# Designing an antibody Fv against a Deinococcus DUF2384 protein

The target was a DUF2384 domain-containing protein from Deinococcus, possibly a single domain of it.

Target sequence: MNAHAHSQQPQAPRADLARILETEDYSLENIEAVALSLGGRQGADHFLNKRFPELGGRTPEEAVNDGDGEGVMYFLLRF

Starting Fv: VH: QVQLQQPGAELVKPGASVKLSCKASGYNSIIDFIHWVKQRPGHGLEWIGEIHILMGYSNYNEKIQKKATLTADKSSSTAFMQLSSLTSEDSAVYYCARWMLLDKTFVWGAGTTVTVSS VL: DILLTQSPAILSVSPGERVSFSCRASQSVDDFLHWYQQRTNGSPRLLIKYANILESGIPSRFSGSGSGTDFTLSINSVESEDIANYYCQQTYTMVDTFGSGTKLEIK

Computed backbone of the complex, before any changes:
């Protein structure tokens, strides 16, 4: 099934997203905030609860706890 | 309203390096990705890599020989691609393309024609 | 790497005809498949994003369909301004790829 069946409008404007990213704080809290901004509650929940080959088979939380938060954020922004 | 500015042409000698620029304009362009694409005369499009302007995090096409180094200057919203050890095989048009992550769209620059000639 | 195979290499049609372009992926790319037009001496121009979403400002005669591995771009009534090369692009993996392109000629 399509992960992007149609374009979903972000909830946050560019200024809000830039503000989060400029902190350079790649905590799970900020990753969730960006995920909500890009895909809403449903998109964020699907991202946060899924294991990704791109994250070495880990969930975003596991990868952040391993110190890979920057990579998780980069991967999320690519979606 | 959204523009990508690339210089039109660069003439360089074999063995030299060149640094190509791609300036993104528009509100908070630093949250977007800049992709780089090569097109040799009479050929298709070859993805070189991407960089996130704000994060400075980059990703490259690992299948082809490393010719490019991607950098960004978030204060000027400008991405750069340095091509090194140039040969005639590097003569091509080099496009930058902006992935506007909130708009879910690609906007392309006009391209820089690099000519490697002795 | 995901290989995108476009066929045929050249399509030659008369004005007003319907034309379809094929792009096949070597593995599933879900709907992360985009279509571009490139006129001679021009930059690529995004036509269709995410397999079937028409980009703003693109004429409604263009449409896209497919998911997974088999994708189609269609022009329901070809106009002379549609003479160009057409490329598909996948953004499913961390390494983007483009198809080899299909050239549209008008008889």
């Amino acid at each position: 099934m399509n992960a992007h069946a149609h374009s979903q409008q972000p909830q946050a404007p560019r200024a809000d997203l830039a503000r989060i990213l400029e902190t350079e704080d790649y905590s799970l809290e900020n990753i969730e905030a960006v995920a909500l901004s890009l895909g809403g509650r449903q998109g964020a929940d699907h991202f946060l609860n899924k294991r990704f080959p791109e994250l070495g088979g880990r969930t975003p939380e596991e990868a952040v706890n391993d110190g890979d938060g920057e990579g998780v954020m980069y991967f999320l922004l690519r979606f | 309203q959204v523009q990508l500015q690339q210089p039109g042409a660069e003439l360089v000698k074999p063995g030299a390096s060149v640094k190509l620029s791609c300036k993104a304009s528009g509100y908070n362009s630093i949250i977007d990705f800049i992709h780089w694409v090569k097109q040799r005369p009479g050929h298709g499009l070859e993805w070189i890599g991407e960089i996130h302007i704000l994060m400075g995090y980059s990703n490259y096409n690992e299948k082809i020989q490393k010719k490019a180094t991607l950098t960004a200057d978030k204060s000027s919203s400008t991405a750069f691609m340095q091509l090194s050890s140039l040969t005639s095989e590097d003569s091509a048009v080099y496009y930058c393309a902006r992935w506007m992550l909130l708009d879910k769209t690609f906007v392309w620059g006009a391209g820089t024609t690099v000519t490697v000639s002795s | 790497d995901i290989l995108l195979t476009q066929s045929p290499a050249i399509l030659s049609v008369s004005p007003g005809e319907r034309v379809s372009f094929s792009c096949r992926a070597s593995q599933s790319v879900d709907d992360f498949l985009h279509w571009y037009q490139q006129r001679t001496n021009g930059s690529p121009r995004l036509l269709i994003k995410y397999a079937n979403i028409l980009e703003s400002g693109i004429p409604s005669r263009f449409s896209g369909s497919g998911s997974g591995t088999d994708f189609t771009l269609s022009i329901n009534s070809v106009e002379s301004e549609d003479i160009a090369n057409y490329y598909c692009q996948q953004t499913y993996t961390m390494v983007d790829t483009f198809g080899s392109g299909t050239k549209l000629e008008i008889k």

The site was mostly helical. One part ran from target Arg14 past Leu17, Ala18 and Leu21, and another from Glu70 past Tyr74, Leu77 and Arg78 to Phe79. Numbering is sequential along each chain rather than by an antibody scheme.

All structures and outcomes here are a model's predictions, plausible but never verified by experiment. Each variant was compared with the template, the best design up to that point.

## 1. Heavy-chain Leu102→Tyr + light-chain Met94→Asp

Leu102 had rested against target Pro13 and Arg14, and Met94 against target Glu54, Tyr74, Phe75 and Arg78. The pair of changes was predicted to weaken binding.

Tyr102 reached target Arg14, Ser37 and Leu38, hydrogen-bonding to Ser37, but Asp94 only grazed Arg78. A short carboxylate probably suited methionine's aromatic surroundings poorly, especially near acidic Glu54, although neither change was tested alone.

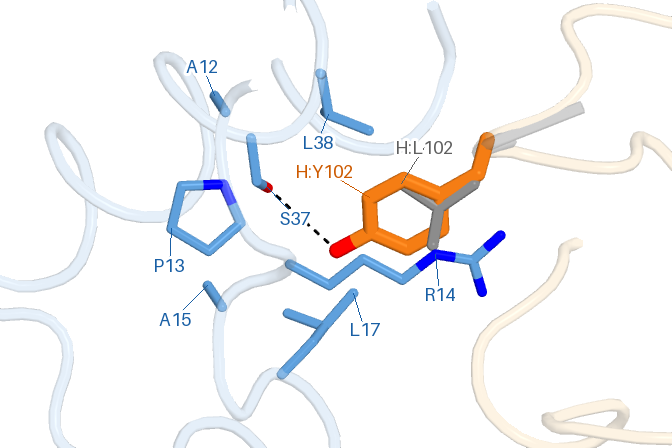
Heavy-chain Leu102→Tyr near target Pro13, Arg14, Ser37 and Leu38, with the old side chain gray, the new one orange and target residues blue. Only one of the repeated predictions is pictured each time, with dashes for its possible hydrogen bonds; the text goes by what most predictions agree on, which may be fewer bonds.

## 2. Heavy-chain Asn28→Thr + His52→Asp + light-chain Thr93→Gly

Asn28 had touched target Arg14, His52 had lain against target Tyr74 and Leu77, and the Thr93 backbone had hydrogen-bonded to target Arg78. The predicted effect was strongly negative.

The model could not place this variant reliably, so its contacts were unknown. Replacing a ring with a charge beside hydrophobic residues at position 52 was one plausible cause.

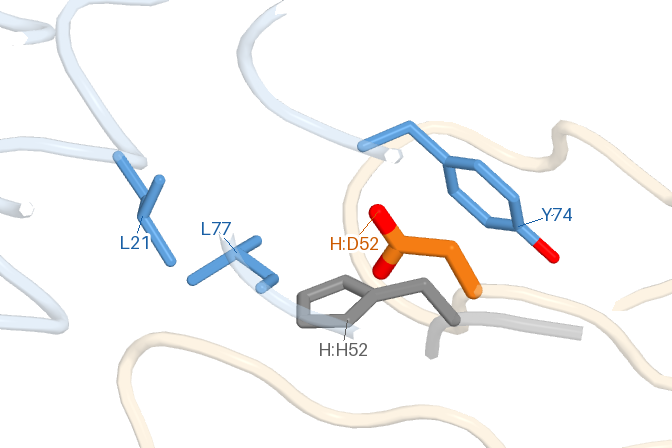
Heavy-chain His52→Asp, laid onto the template's pose, with target Leu21, Tyr74 and Leu77.

## 3. Light-chain Phe32→Tyr

Phe32 had made no lasting contact with the target. Adding a hydroxyl was predicted to be neutral.

Tyr32 settled against target Phe79, and heavy-chain Lys104 met target His6. These peripheral contacts apparently added little, and the template was retained.

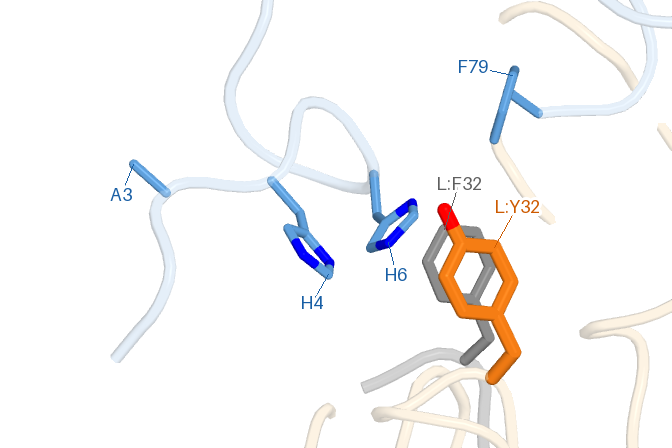
Light-chain Phe32→Tyr near target His4, His6 and Phe79.

## 4. Heavy-chain Tyr27→Pro + Tyr57→Arg + Trp99→Gly

Tyr27 had contacted target Arg14 and Ala15, Tyr57 had covered target Glu70, Gly71 and Tyr74, and Trp99 had brushed target Leu77 and Arg78. Together, the changes were expected to reduce affinity.

Pro27 and Gly99 made no persistent contact, and Arg57 kept only Tyr74. Heavy-chain Glu50, His52 and Asn59 also lost packing. Removing so much aromatic bulk may have loosened the loops, but no single change could be blamed.

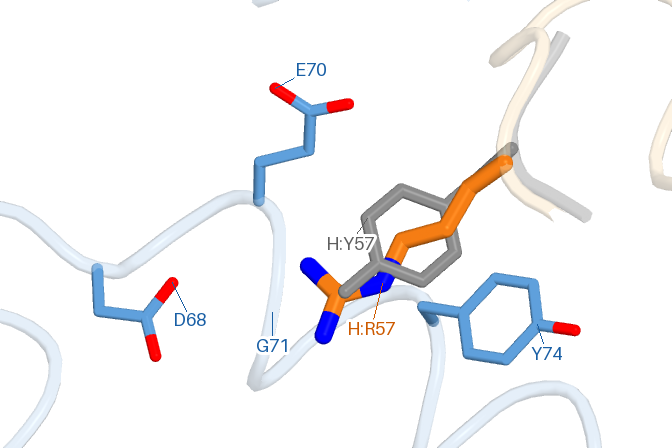
Heavy-chain Tyr57→Arg beside target Asp68, Glu70, Gly71 and Tyr74.

## 5. Heavy-chain Asp32→His + Ser58→Ile

Asp32 had formed a salt bridge with target Arg14, while Ser58 had scarcely reached target Tyr74. This variant was predicted to impair binding severely.

No dependable pose emerged. Losing a negative charge near Arg14 could have mattered, as could crowding CDR-H2 with a branched side chain.

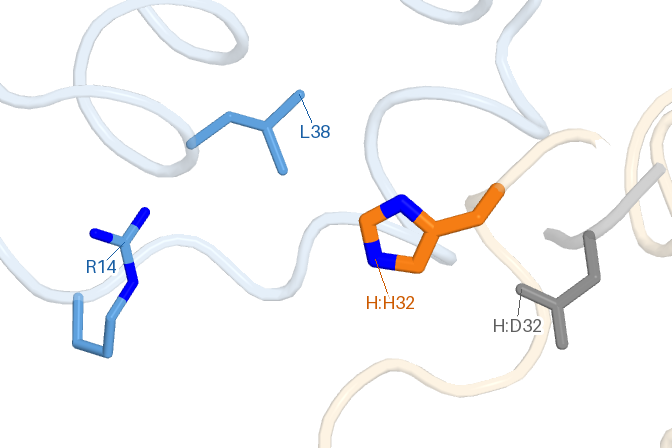
Heavy-chain Asp32→His with target Arg14 and Leu38.

## 6. Heavy-chain Leu54→Ser

Leu54 had packed against target Leu21 and Glu22. Serine was predicted to be deleterious.

Ser54 kept only Leu21, and heavy-chain Asn28, Ile31 and Asp32 all lost contact with target Arg14. New hydrogen bonds elsewhere did not compensate. Leucine's hydrophobic bulk probably helped seat the heavy chain on this helix.

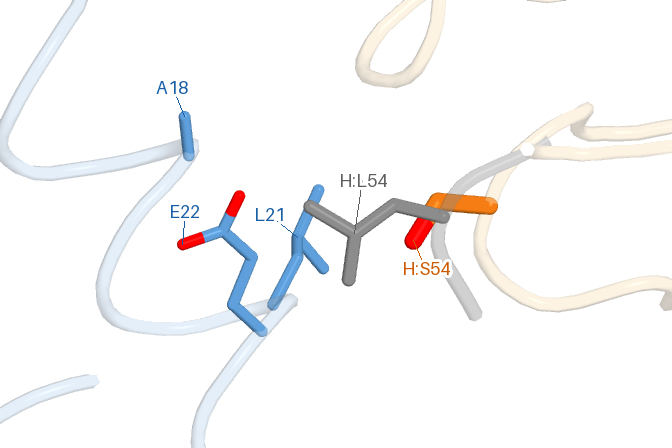
Heavy-chain Leu54→Ser facing target Ala18, Leu21 and Glu22.

## 7. Heavy-chain Tyr57→Arg + light-chain Phe32→Tyr

Tyr57 had lain across target Glu70, Gly71 and Tyr74, while Phe32 had lacked a stable partner. The combination was predicted to strengthen binding and became the template.

Arg57 formed a salt bridge with Glu70 while still packing on Tyr74. Tyr32 contacted target Phe79 and the N-terminal segment, hydrogen-bonding to the Asn2 backbone. Since Tyr32 alone had been neutral, the gain probably came from Arg57 or from the pairing. Arg57 had not formed this bridge in variant 4, so context seemed to matter. Heavy-chain Asp32 lost its bridge to target Arg14, suggesting that this contact was dispensable.

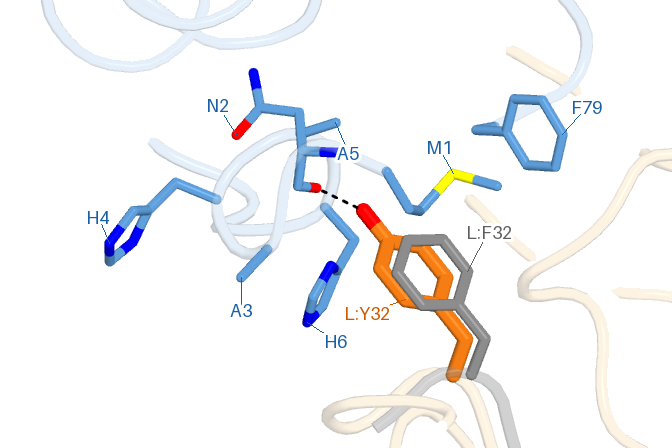
Light-chain Phe32→Tyr with target Met1, Asn2, His4, His6 and Phe79.

## 8. Heavy-chain Leu102→Phe + light-chain Thr93→Gly + Val95→Ser

In the new template, Leu102 only grazed target Leu38. Thr93 lightly touched target Arg78 and Phe79, and Val95 brushed Arg78. These changes were expected to enhance affinity, and all were carried forward.

Phe102 spread across target Arg14, Leu17, Ser37 and Leu38, and its backbone hydrogen-bonded to target Gln9. Heavy-chain Asp103 formed a salt bridge with Arg14. The Gly93 and Ser95 backbones both hydrogen-bonded to Arg78, whereas light-chain Met94 lost such a bond. The ring likely filled a hydrophobic patch while the smaller residues let CDR-L3 fit around Arg78, but their contributions were not separated.

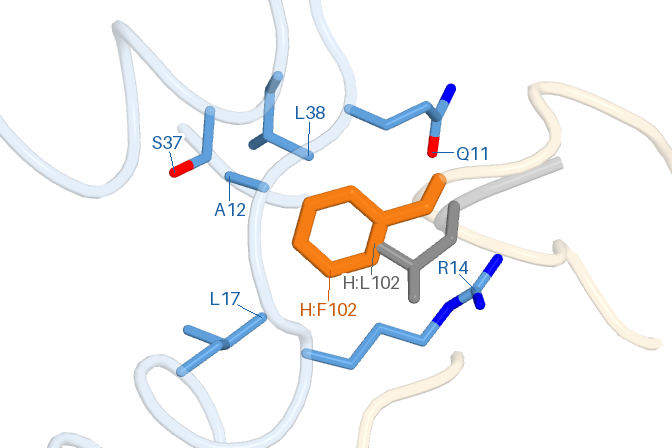
Heavy-chain Leu102→Phe among target Arg14, Leu17, Ser37 and Leu38.

## 9. Heavy-chain Phe33→Ile + Glu50→Gln + Asn59→Leu

Phe33 had packed against target Tyr74, Leu77 and Arg78. Glu50 had hydrogen-bonded to Tyr74 and formed a salt bridge with Arg78, and Asn59 had also touched Tyr74. Binding was predicted to weaken sharply.

The resulting pose was too uncertain to interpret. Glutamine cannot form a salt bridge and isoleucine lacks a flat ring, so the changes plausibly disrupted both charge pairing and packing at the center of the interface.

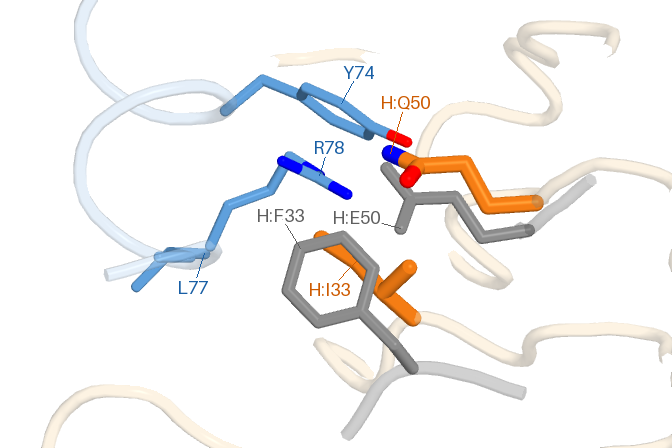
Heavy-chain Phe33→Ile + Glu50→Gln, laid onto the template's pose, with target Tyr74, Leu77 and Arg78.

## 10. Heavy-chain Trp99→Phe

Trp99 had made only glancing contact with target Leu77 and Phe79. The predicted effect was negligible, and tryptophan stayed.

Phe99 packed against Phe79, while heavy-chain Lys104 lost its hydrogen bond to that residue's backbone. The gain and loss may have cancelled.

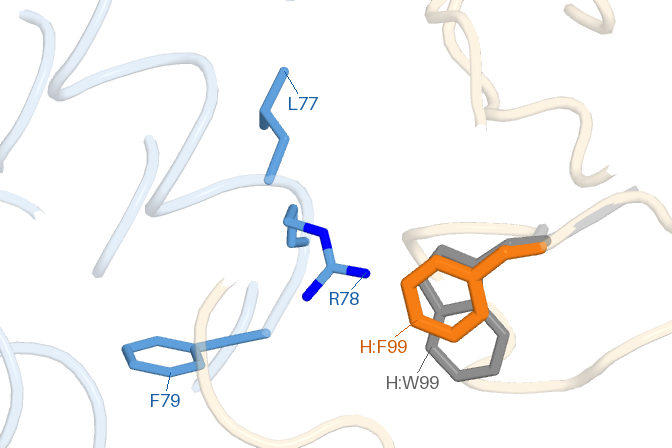
Heavy-chain Trp99→Phe next to target Leu77, Arg78 and Phe79.

## 11. Heavy-chain Leu101→Val

Leu101 had touched target Leu38 and Leu77. Shortening it was predicted to improve binding, and this variant became the template.

Val101 kept only Leu77, but heavy-chain Trp99 gained a hydrogen bond to the Leu77 backbone and Lys104 packed against target Phe79. The smaller side chain probably let its CDR-H3 neighbors sit closer.

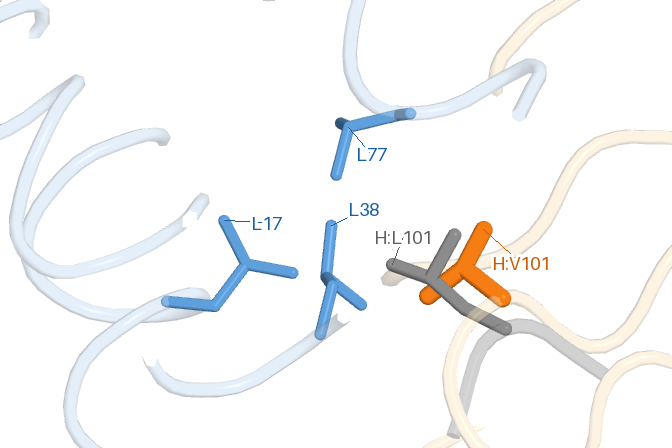
Heavy-chain Leu101→Val with target Leu17, Leu38 and Leu77.

## 12. Heavy-chain Trp99→Tyr + Phe102→Leu + light-chain Gly93→Ser

Trp99 had hydrogen-bonded to the target Leu77 backbone, and Phe102 had covered target Pro13, Arg14, Leu17, Ser37 and Leu38. The Gly93 backbone had bonded to target Arg78. The predicted effect was negative.

Tyr99 lost the hydrogen bond and Leu102 retained only Arg14, whereas Ser93 preserved the backbone bond. The heavy-chain changes were therefore the likelier causes.

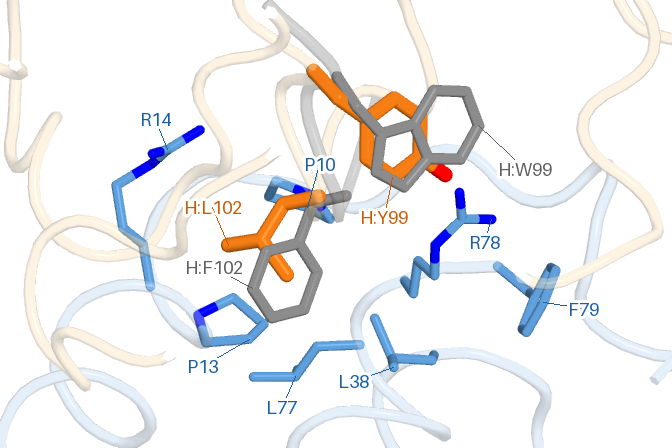
Heavy-chain Phe102→Leu + Trp99→Tyr with target Pro13, Arg14, Leu38, Leu77 and Phe79.

## 13. Light-chain Ser95→Thr

In this template, Ser95 only skimmed target Arg78. Threonine was predicted to leave binding about the same and was not kept.

Thr95 hydrogen-bonded to Arg78 through its backbone, as serine had done earlier, so the extra methyl group probably offered little.

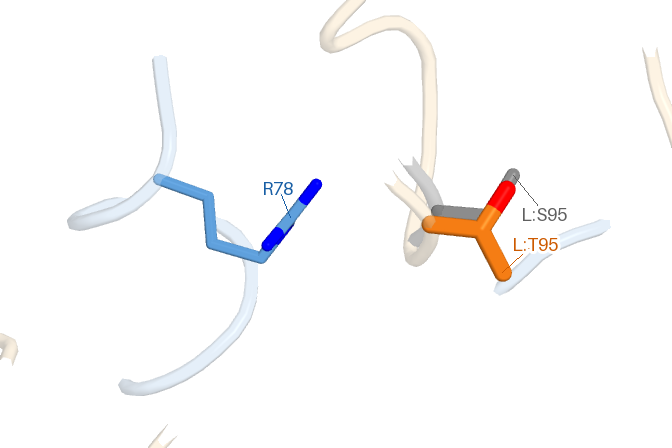
Light-chain Ser95→Thr beside target Arg78.

## 14. Light-chain Thr91→Ala

Thr91 had been in marginal contact with target Arg78. No appreciable change in affinity was expected, and the template stood.

Ala91 was just as marginal, suggesting that the threonine hydroxyl contributed little.

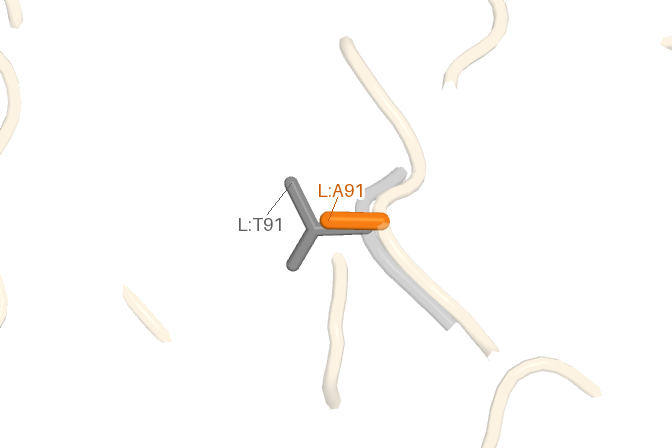
Light-chain Thr91→Ala, with no target residue near enough to be drawn.

## 15. Heavy-chain Tyr27→Leu

By this stage, Tyr27 had no consistent contact with the target. The change was predicted to be neutral and was not adopted.

Leu27 found no partner either, consistent with a position now outside the interface.

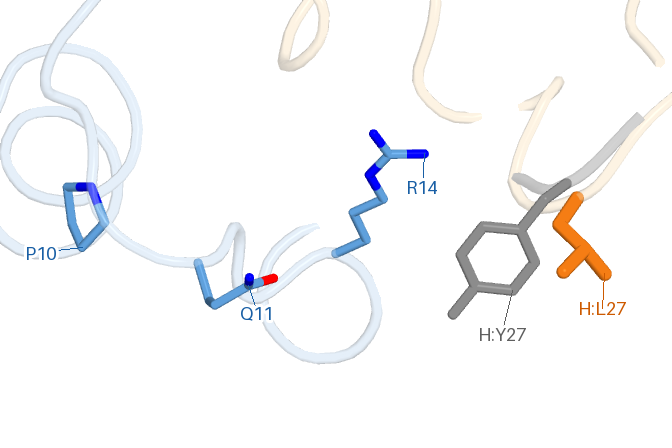
Heavy-chain Tyr27→Leu with target Pro10, Gln11 and Arg14.

## The final design and what the target favored

Variant 11 was the best overall, with a confidently modelled interface and much stronger predicted binding than the starting Fv. It carried heavy-chain Tyr57→Arg + Leu101→Val + Leu102→Phe and light-chain Phe32→Tyr + Thr93→Gly + Val95→Ser.

Final Fv: VH: QVQLQQPGAELVKPGASVKLSCKASGYNSIIDFIHWVKQRPGHGLEWIGEIHILMGRSNYNEKIQKKATLTADKSSSTAFMQLSSLTSEDSAVYYCARWMVFDKTFVWGAGTTVTVSS VL: DILLTQSPAILSVSPGERVSFSCRASQSVDDYLHWYQQRTNGSPRLLIKYANILESGIPSRFSGSGSGTDFTLSINSVESEDIANYYCQQTYGMSDTFGSGTKLEIK

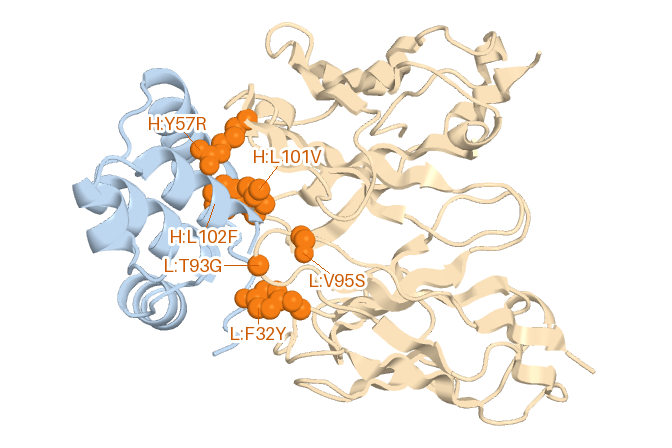
The final complex, with the target pale blue, the binder pale orange and side chains differing from the start as orange spheres.

The predictions favored surrounding target Tyr74, Leu77 and Arg78 with both packing and complementary charge. Heavy-chain Phe33 and His52 supplied rings, and light-chain Met94 a long nonpolar side chain. Heavy-chain Glu50 and light-chain Asp96 paired with Arg78, while a small residue at light-chain 93 offered it a backbone hydrogen bond. Nearby, heavy-chain Arg57 matched target Glu70.

Toward target Arg14, Leu17, Leu21 and Leu38, the favored heavy chain presented hydrophobic Ile31 and Leu54, aromatic Phe102 and acidic Asp103. Compact Val101 appeared to let Trp99 reach the target backbone. Heavy-chain 27 and light-chain 91 and 95 tolerated the modest late changes.

The clearest thing to avoid was a small polar residue at heavy-chain 54. With less certainty, because the changes came in groups, the predictions also disfavored aspartate at heavy-chain 52 or light-chain 94, glycine at heavy-chain 99, and removing the ring at heavy-chain 33 or 102 or the charge at heavy-chain 32 or 50.